The site on this MarR family DNA-binding transcriptional regulator from Actinomycetes poses an awkward chemical problem: it offers only a small nonpolar patch, set among glutamines, threonines and charged side chains. A binder has to cover that patch while finding partners for the polar groups it takes out of water.

Target sequence: MRDDLTELAGHVSTVLRHLVLLLRRTVAGQPVTSQQYGVMGSLESGPRRMTGLAEEHGVQLPTMTVQINRLEEAGLVSRSADPADARVRTVELTEEGRERLRAVRQARIGRLARELEALTEEERATLAAALPVLAKLGRKESPCPSWPNSAARSRPVRDRPLHGRKESPRP

Starting minibinder, 63 residues: PSRKEILTKLFYKVYKIFLKIFDKVKKDDSLSGEQKALRLHILDNAMDDFMPDFDELMNEIDD

Nothing here is measured in a lab; structures and outcomes alike are computed predictions.

In the starting model, binder helix 1 lays F11, Y12 and Y15 over the patch around target P62 and V66, and pairs its K26 with target E73. Binder helix 2 runs from D44, beside target R70, to N59, beside target Q60. Every substitution is in the binder, and each mutant is compared with the parent sequence, meaning the best design up to that point.

The D44->A mutant is predicted to lose affinity for the target. Binder D44 forms a salt bridge and a backbone hydrogen bond with target R70, and with alanine there the model finds no reliable placement for the binder. As this is a lone substitution, the missing carboxylate is the likely cause. The starting design remains the parent sequence.

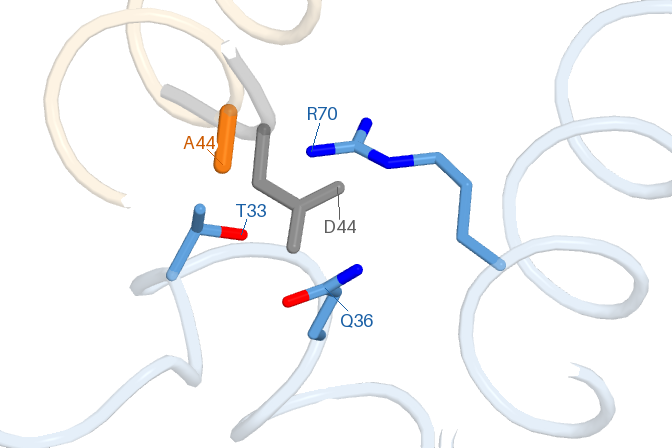
D44->A beside target T33, Q36 and R70, with the old side chain gray, the new one orange and target residues blue. Each close-up shows one of several predicted models, with close polar atoms joined by dashes; the description keeps to bonds found in a majority of the models.

Under P52->R and D55->L, the predicted affinity moves downward. Binder P52 only grazes target Q35, but D55 lies against target V59, Q60 and T63, hydrogen bonding to the Q60 backbone and to T63. A leucine side chain can make neither bond. That makes it my first suspect, though the arginine cannot be cleared, and neither is kept.

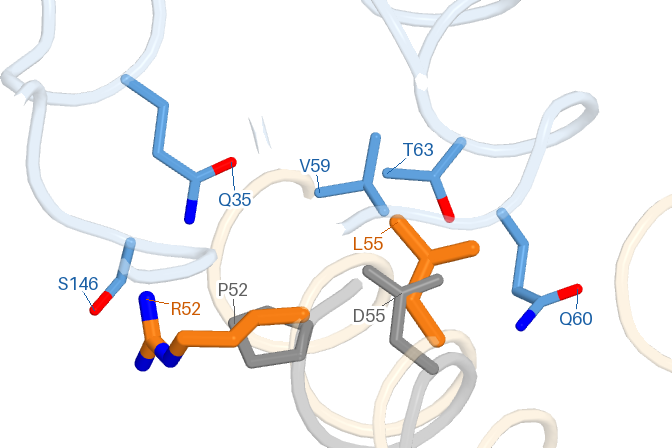
D55->L and P52->R, overlaid on the parent pose, near target Q35, V59, Q60 and T63.

In this model, K26->R, D44->E, D48->E and F54->D appear to leave the binder worse at binding the target. The first three preserve charge while changing reach. The fourth replaces a ring resting on target Q60 and P62 with a carboxylate, which should be costly to bury. No dependable complex emerges to test that reading, and the set is dropped.

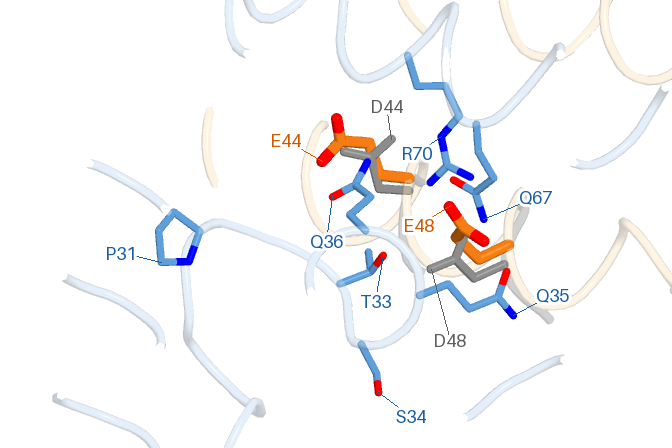
D48->E and D44->E on the parent pose, with target T33, Q35, Q36, Q67 and R70.

For F11->L, D44->E, M47->F and F54->H, the computed call is worse. Binder F11 and F54 both cover target P62, while M47 lies against target R70. The mutant shrinks one phenylalanine, trades the other for a more polar ring and puts a rigid group where methionine could flex. Any of these might spoil the fit, and the parent sequence stands.

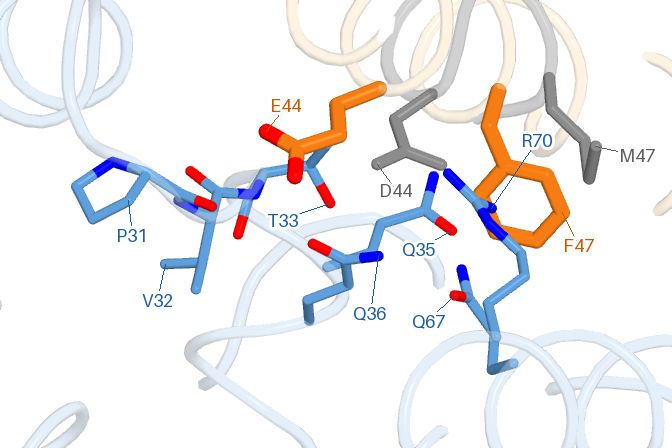
D44->E and M47->F on the parent pose, near target T33, Q36, Q67 and R70.

The mutant carrying F11->A, Y12->R, D48->Y and M51->L is expected to lose affinity. It removes two aromatic rings from target P62, takes away the acid that bonds to target T33 and Q67, and alters the side chain lying across target T63, V66 and Q67. Too much changes to assign blame, and none of it goes forward.

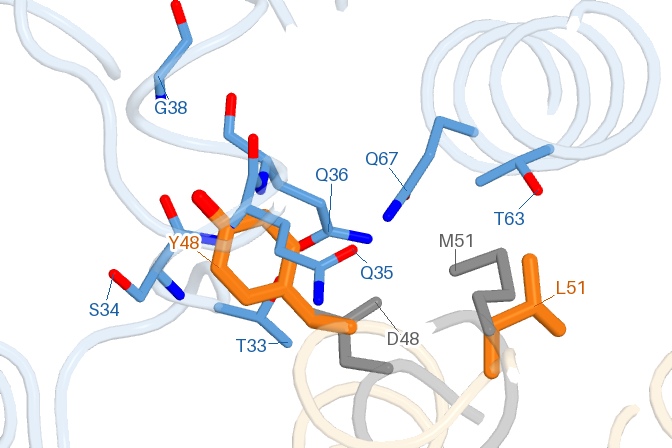
D48->Y and M51->L on the parent pose, among target T33, Q35, T63 and Q67.

With Y12->F, D44->N, N45->S and M47->P, the modelled affinity falls. Asparagine cannot keep the salt bridge to target R70, and proline both replaces the methionine against that arginine and risks distorting binder helix 2. Losing the hydroxyl of binder Y12 or shortening N45, which just brushes target T33, looks milder. All four are discarded.

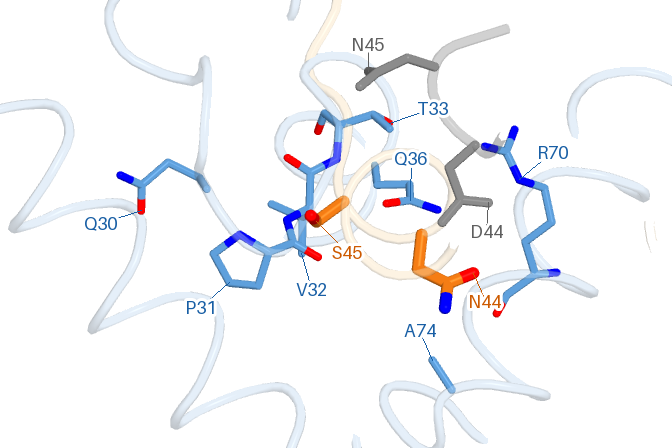
D44->N and N45->S on the parent pose, beside target T33, Q36 and R70.

F11->M, Y15->H, H41->L and F54->Y appear, in the model, to make a poorer binder. In the parent sequence, Y15 rests on target V66 and hydrogen bonds to target N69, while H41 skims the target loop at G29, Q30 and V32. Reshaping three aromatic positions at once plausibly disturbs the cover over target P62 and V66, but the mutant's placement is too uncertain to say. It is set aside.

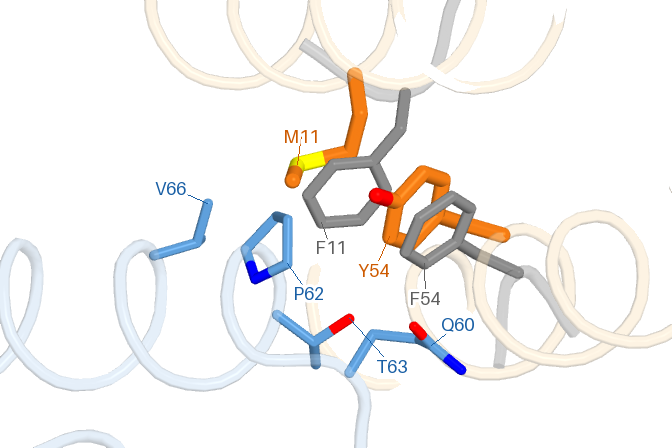
F11->M and F54->Y with target Q60, P62, T63 and V66.

The prediction for F11->Q, K26->D, D48->K and F54->M is weaker binding. Two salt bridges become potential repulsions, with an acid now facing target E73 and a lysine near target R70. Both phenylalanines on target P62 also go. Either electrostatics or packing could account for the result, and the parent sequence is unchanged.

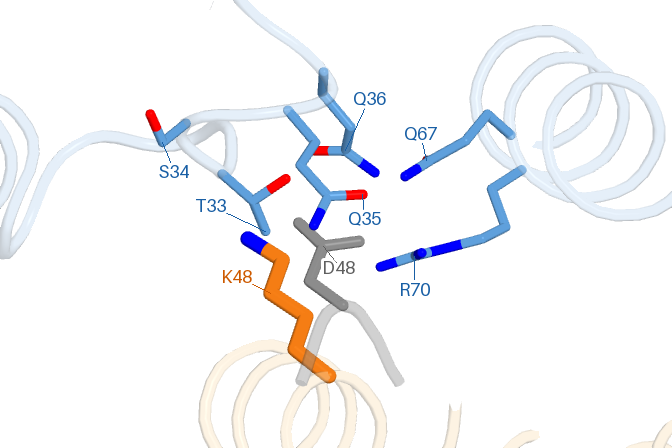
D48->K on the parent pose, near target T33, Q35, Q67 and R70.

The F11->V, Y15->F, D48->L and P52->S mutant is predicted to lose affinity. Valine is probably too short to span target P62, T63 and V66 as binder F11 does. Phenylalanine lacks the hydroxyl to offer target N69, and leucine brings only hydrocarbon to the polar groups of target T33 and Q67. These effects cannot be separated from that of the serine, and nothing is retained.

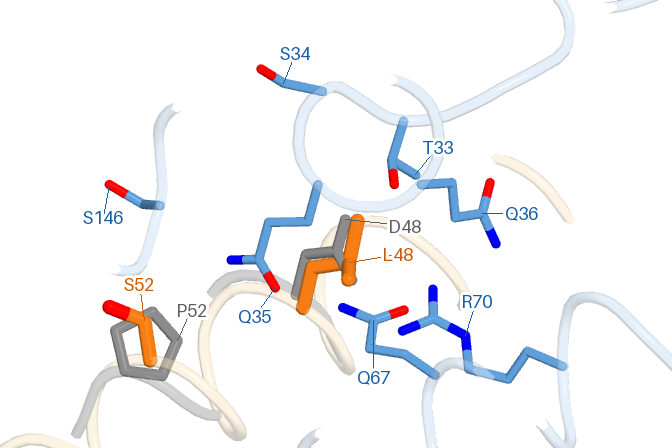
D48->L and P52->S on the parent pose, with target T33, Q35, Q67 and R70.

Under K26->N and D55->F, the computed affinity drops. Asparagine gives up the charge pairing with target E73, and phenylalanine cannot hydrogen bond to target T63 or the Q60 backbone. Both hydrophobic replacements of binder D55 thus accompany a loss, which suggests a polar requirement, although neither comes alone. The parent sequence stays.

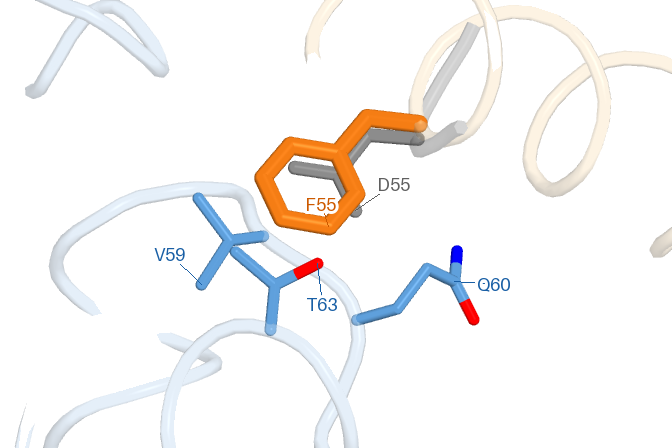
D55->F on the parent pose, against target V59, Q60 and T63.

In this model, I42->D and N45->H appear to leave the binder no better or worse at binding. Binder position 42 makes no consistent contact with either side chain. Histidine at 45 settles against target T33, which the asparagine only brushes, but the added contact brings no evident benefit and the pair is not adopted.

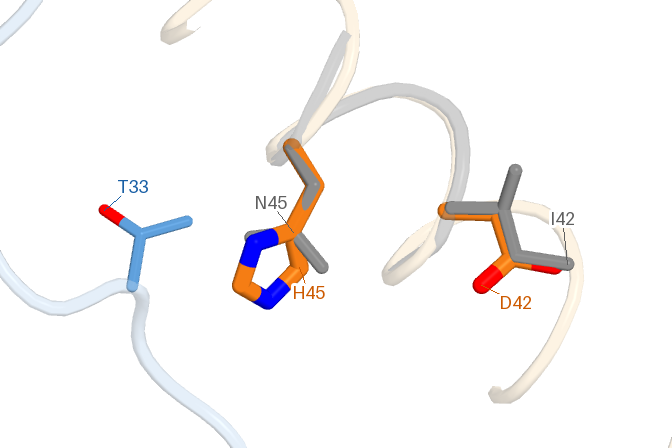
N45->H and I42->D with target T33, the parent binder overlaid on the mutant pose.

For Y12->M, the computed call is worse. Binder Y12 sits against target P62, and changing it alone leaves the model unsure where the binder goes. Aromatic faces stack well on proline rings, so I infer that a flexible hydrophobic chain is a poor stand-in here. The tyrosine stays.

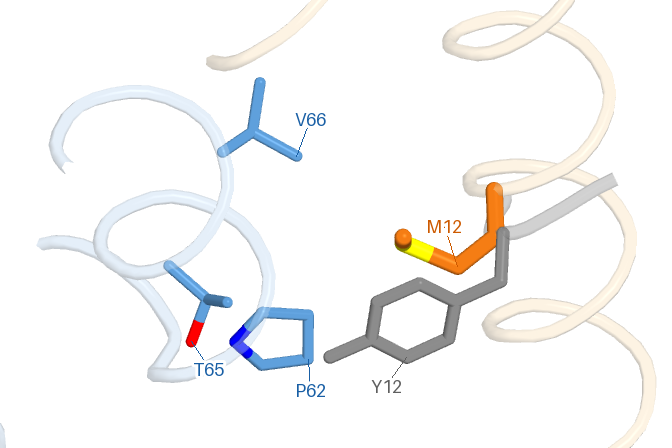
Y12->M beside target P62, T65 and V66.

The mutant with Y12->L, D44->H, F54->D and D55->L is expected to bind less tightly. It strips two rings from target P62, the acid from target R70, and the hydrogen bonding partner from target Q60 and T63. The loss agrees with the single substitutions at binder positions 12 and 44 without isolating anything new, and the mutant is dropped.

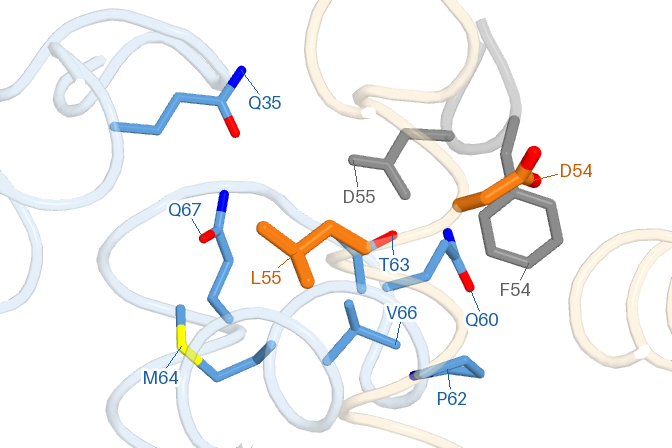
D55->L and F54->D on the parent pose, near target Q60, P62 and T63.

Under M47->E, the predicted affinity moves downward. One might expect an acid to suit the neighbouring target R70, but no reliable complex results. Binder M47 meets that arginine through packing, and D44 and D48 already supply negative charge. A further carboxylate probably crowds those acids while sacrificing nonpolar contact, so methionine remains.

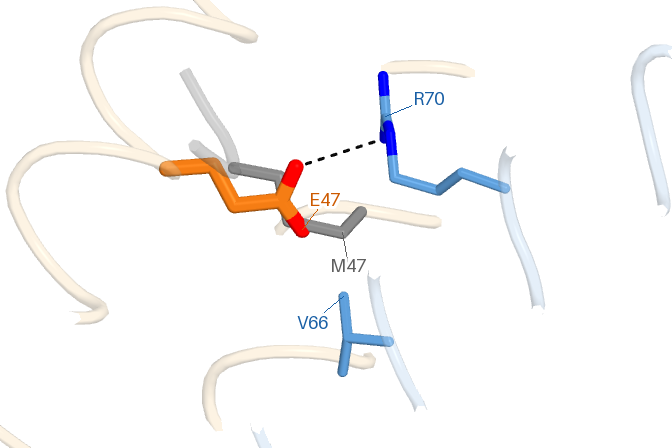
M47->E with target V66 and R70.

As modelled, Y12->I and D44->H appear to leave the binder worse at binding. Isoleucine offers target P62 no aromatic face, and histidine offers target R70 no negative charge. Each position has already proved sensitive alone, so both may contribute. The starting design is still the parent sequence.

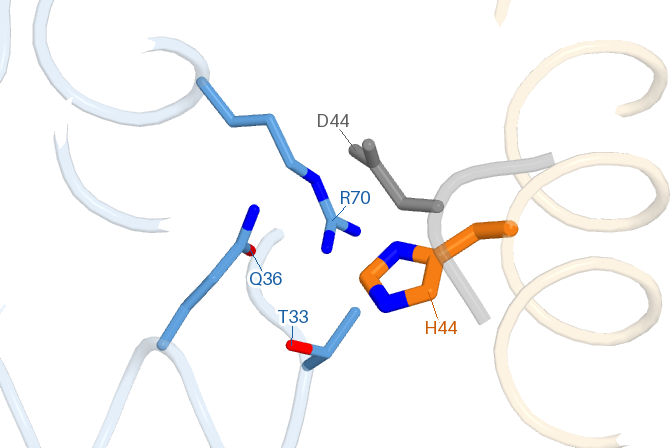
D44->H on the parent pose, beside target T33, Q36 and R70.

For D48->E, the computed call is far better. Glutamate keeps the hydrogen bonds to target T33 and Q67 and the packing against T33 and Q35, and now lies against Q67 too. It gives up the salt bridge to target R70 and the backbone hydrogen bond with target Q35. Nearby, binder H41 comes to rest on target V32 and T33, and binder N45 on T33.

The extra methylene seems to let the acid reach its polar partners while helix 2 seats more closely on the target loop. The same substitution appeared earlier with K26->R, D44->E and F54->D, where its companions evidently masked the benefit. This mutant becomes the parent sequence.

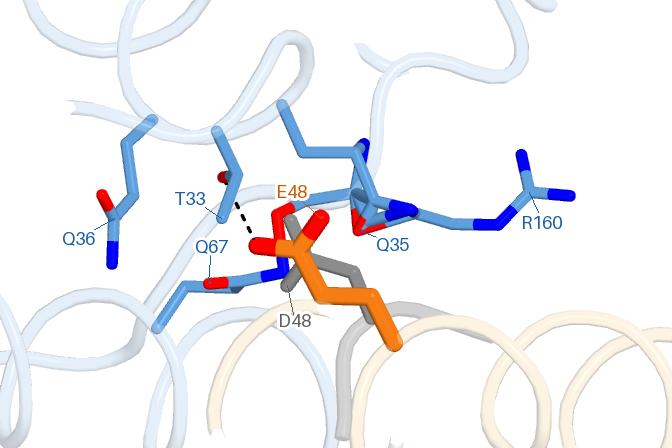
D48->E among target T33, Q35, Q36 and Q67, the parent binder overlaid on the mutant pose.

The H41->F and E56->R mutant is predicted to gain affinity. In the parent sequence, H41 hydrogen bonds to the backbone of target Q30 and touches target V32 and T33. Phenylalanine forfeits the bond but extends the packing to target P31. Binder position 56 has no persistent contact before or after, so the ring is the more obvious explanation, though the charge reversal may also matter. Both are carried forward.

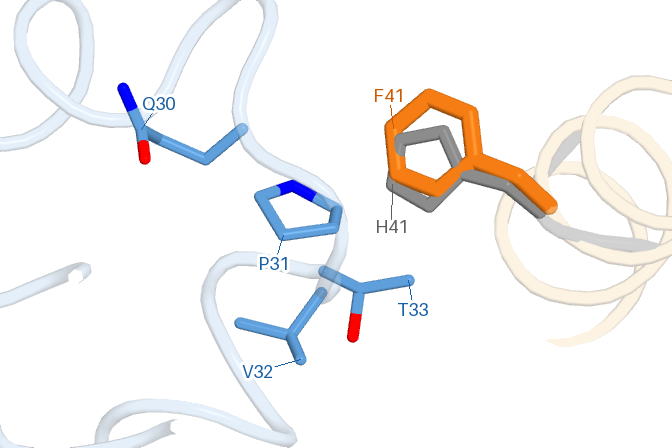
H41->F against target Q30, P31, V32 and T33.

Under D44->E, M47->L, P52->F and L57->R, the predicted affinity moves upward. Binder E44 keeps the hydrogen bond to target Q36 and the salt bridge to R70 that aspartate makes in the parent sequence, and L47 covers target V66 and R70 as methionine does. Binder positions 52 and 57 make no lasting contact in either form. Elsewhere, binder Y15 gains contact with target R70, while binder F11 leaves target T63 and binder F41 leaves target P31 and V32. These contacts do not explain the gain, and no single substitution can claim it. All four are kept.

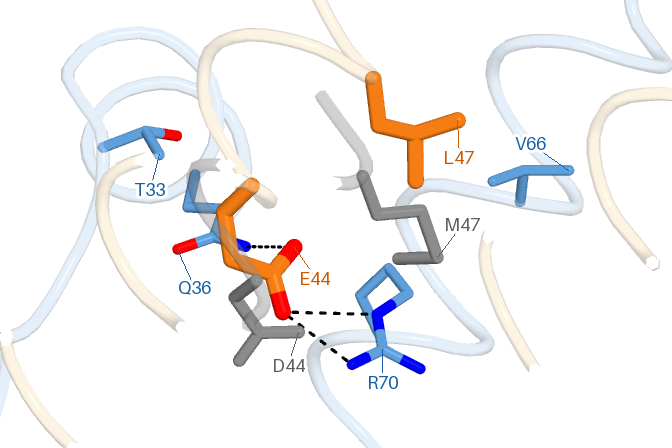
D44->E and M47->L with target T33, Q36, V66 and R70.

That mutant is the best design overall, with a confidently modelled interface and far better predicted binding than the start. It carries H41->F, D44->E, M47->L, D48->E, P52->F, E56->R and L57->R.

Final sequence: PSRKEILTKLFYKVYKIFLKIFDKVKKDDSLSGEQKALRLFILENALEDFMFDFDRRMNEIDD

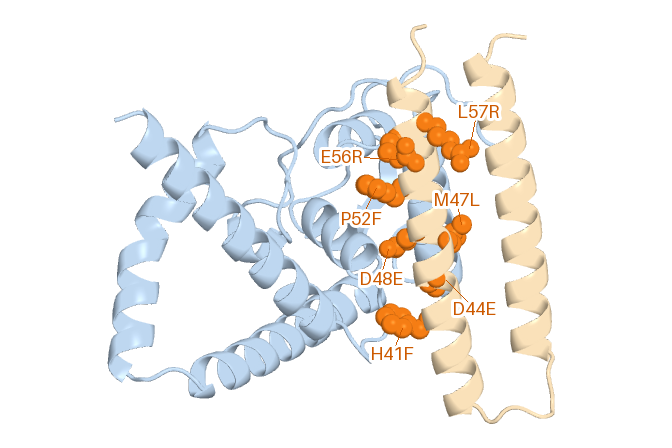
The whole final complex, target pale blue and binder pale orange, with side chains that differ from the start as orange spheres.

The predictions favor an aromatic and aliphatic cover for the target's nonpolar patch. Binder F11, Y12 and F54 surround target P62, with the most direct evidence for tyrosine at 12. Binder M51 spans target T63, V66 and Q67, while binder Y15, F22 and a nonpolar residue at 47, leucine or methionine, lie against target R70. Phenylalanine at binder 41 is accommodated beside target T33.

Around that cover, they favor carefully placed polar groups. The clearest preference is for glutamate over aspartate at binder 48, facing target T33 and Q35. An acid of either length at binder 44 pairs with target R70, binder K26 pairs with target E73, and binder D55 and N59 hydrogen bond to target Q60, with D55 also reaching T63. The predictions disfavor removing the acid at 44, adding one at 47 or giving up the ring at 12. On the weaker evidence of combined substitutions, they also disfavor hydrophobic residues at 48 or 55, reversed charges at 26 or 48, and replacing the phenylalanines at 11 and 54.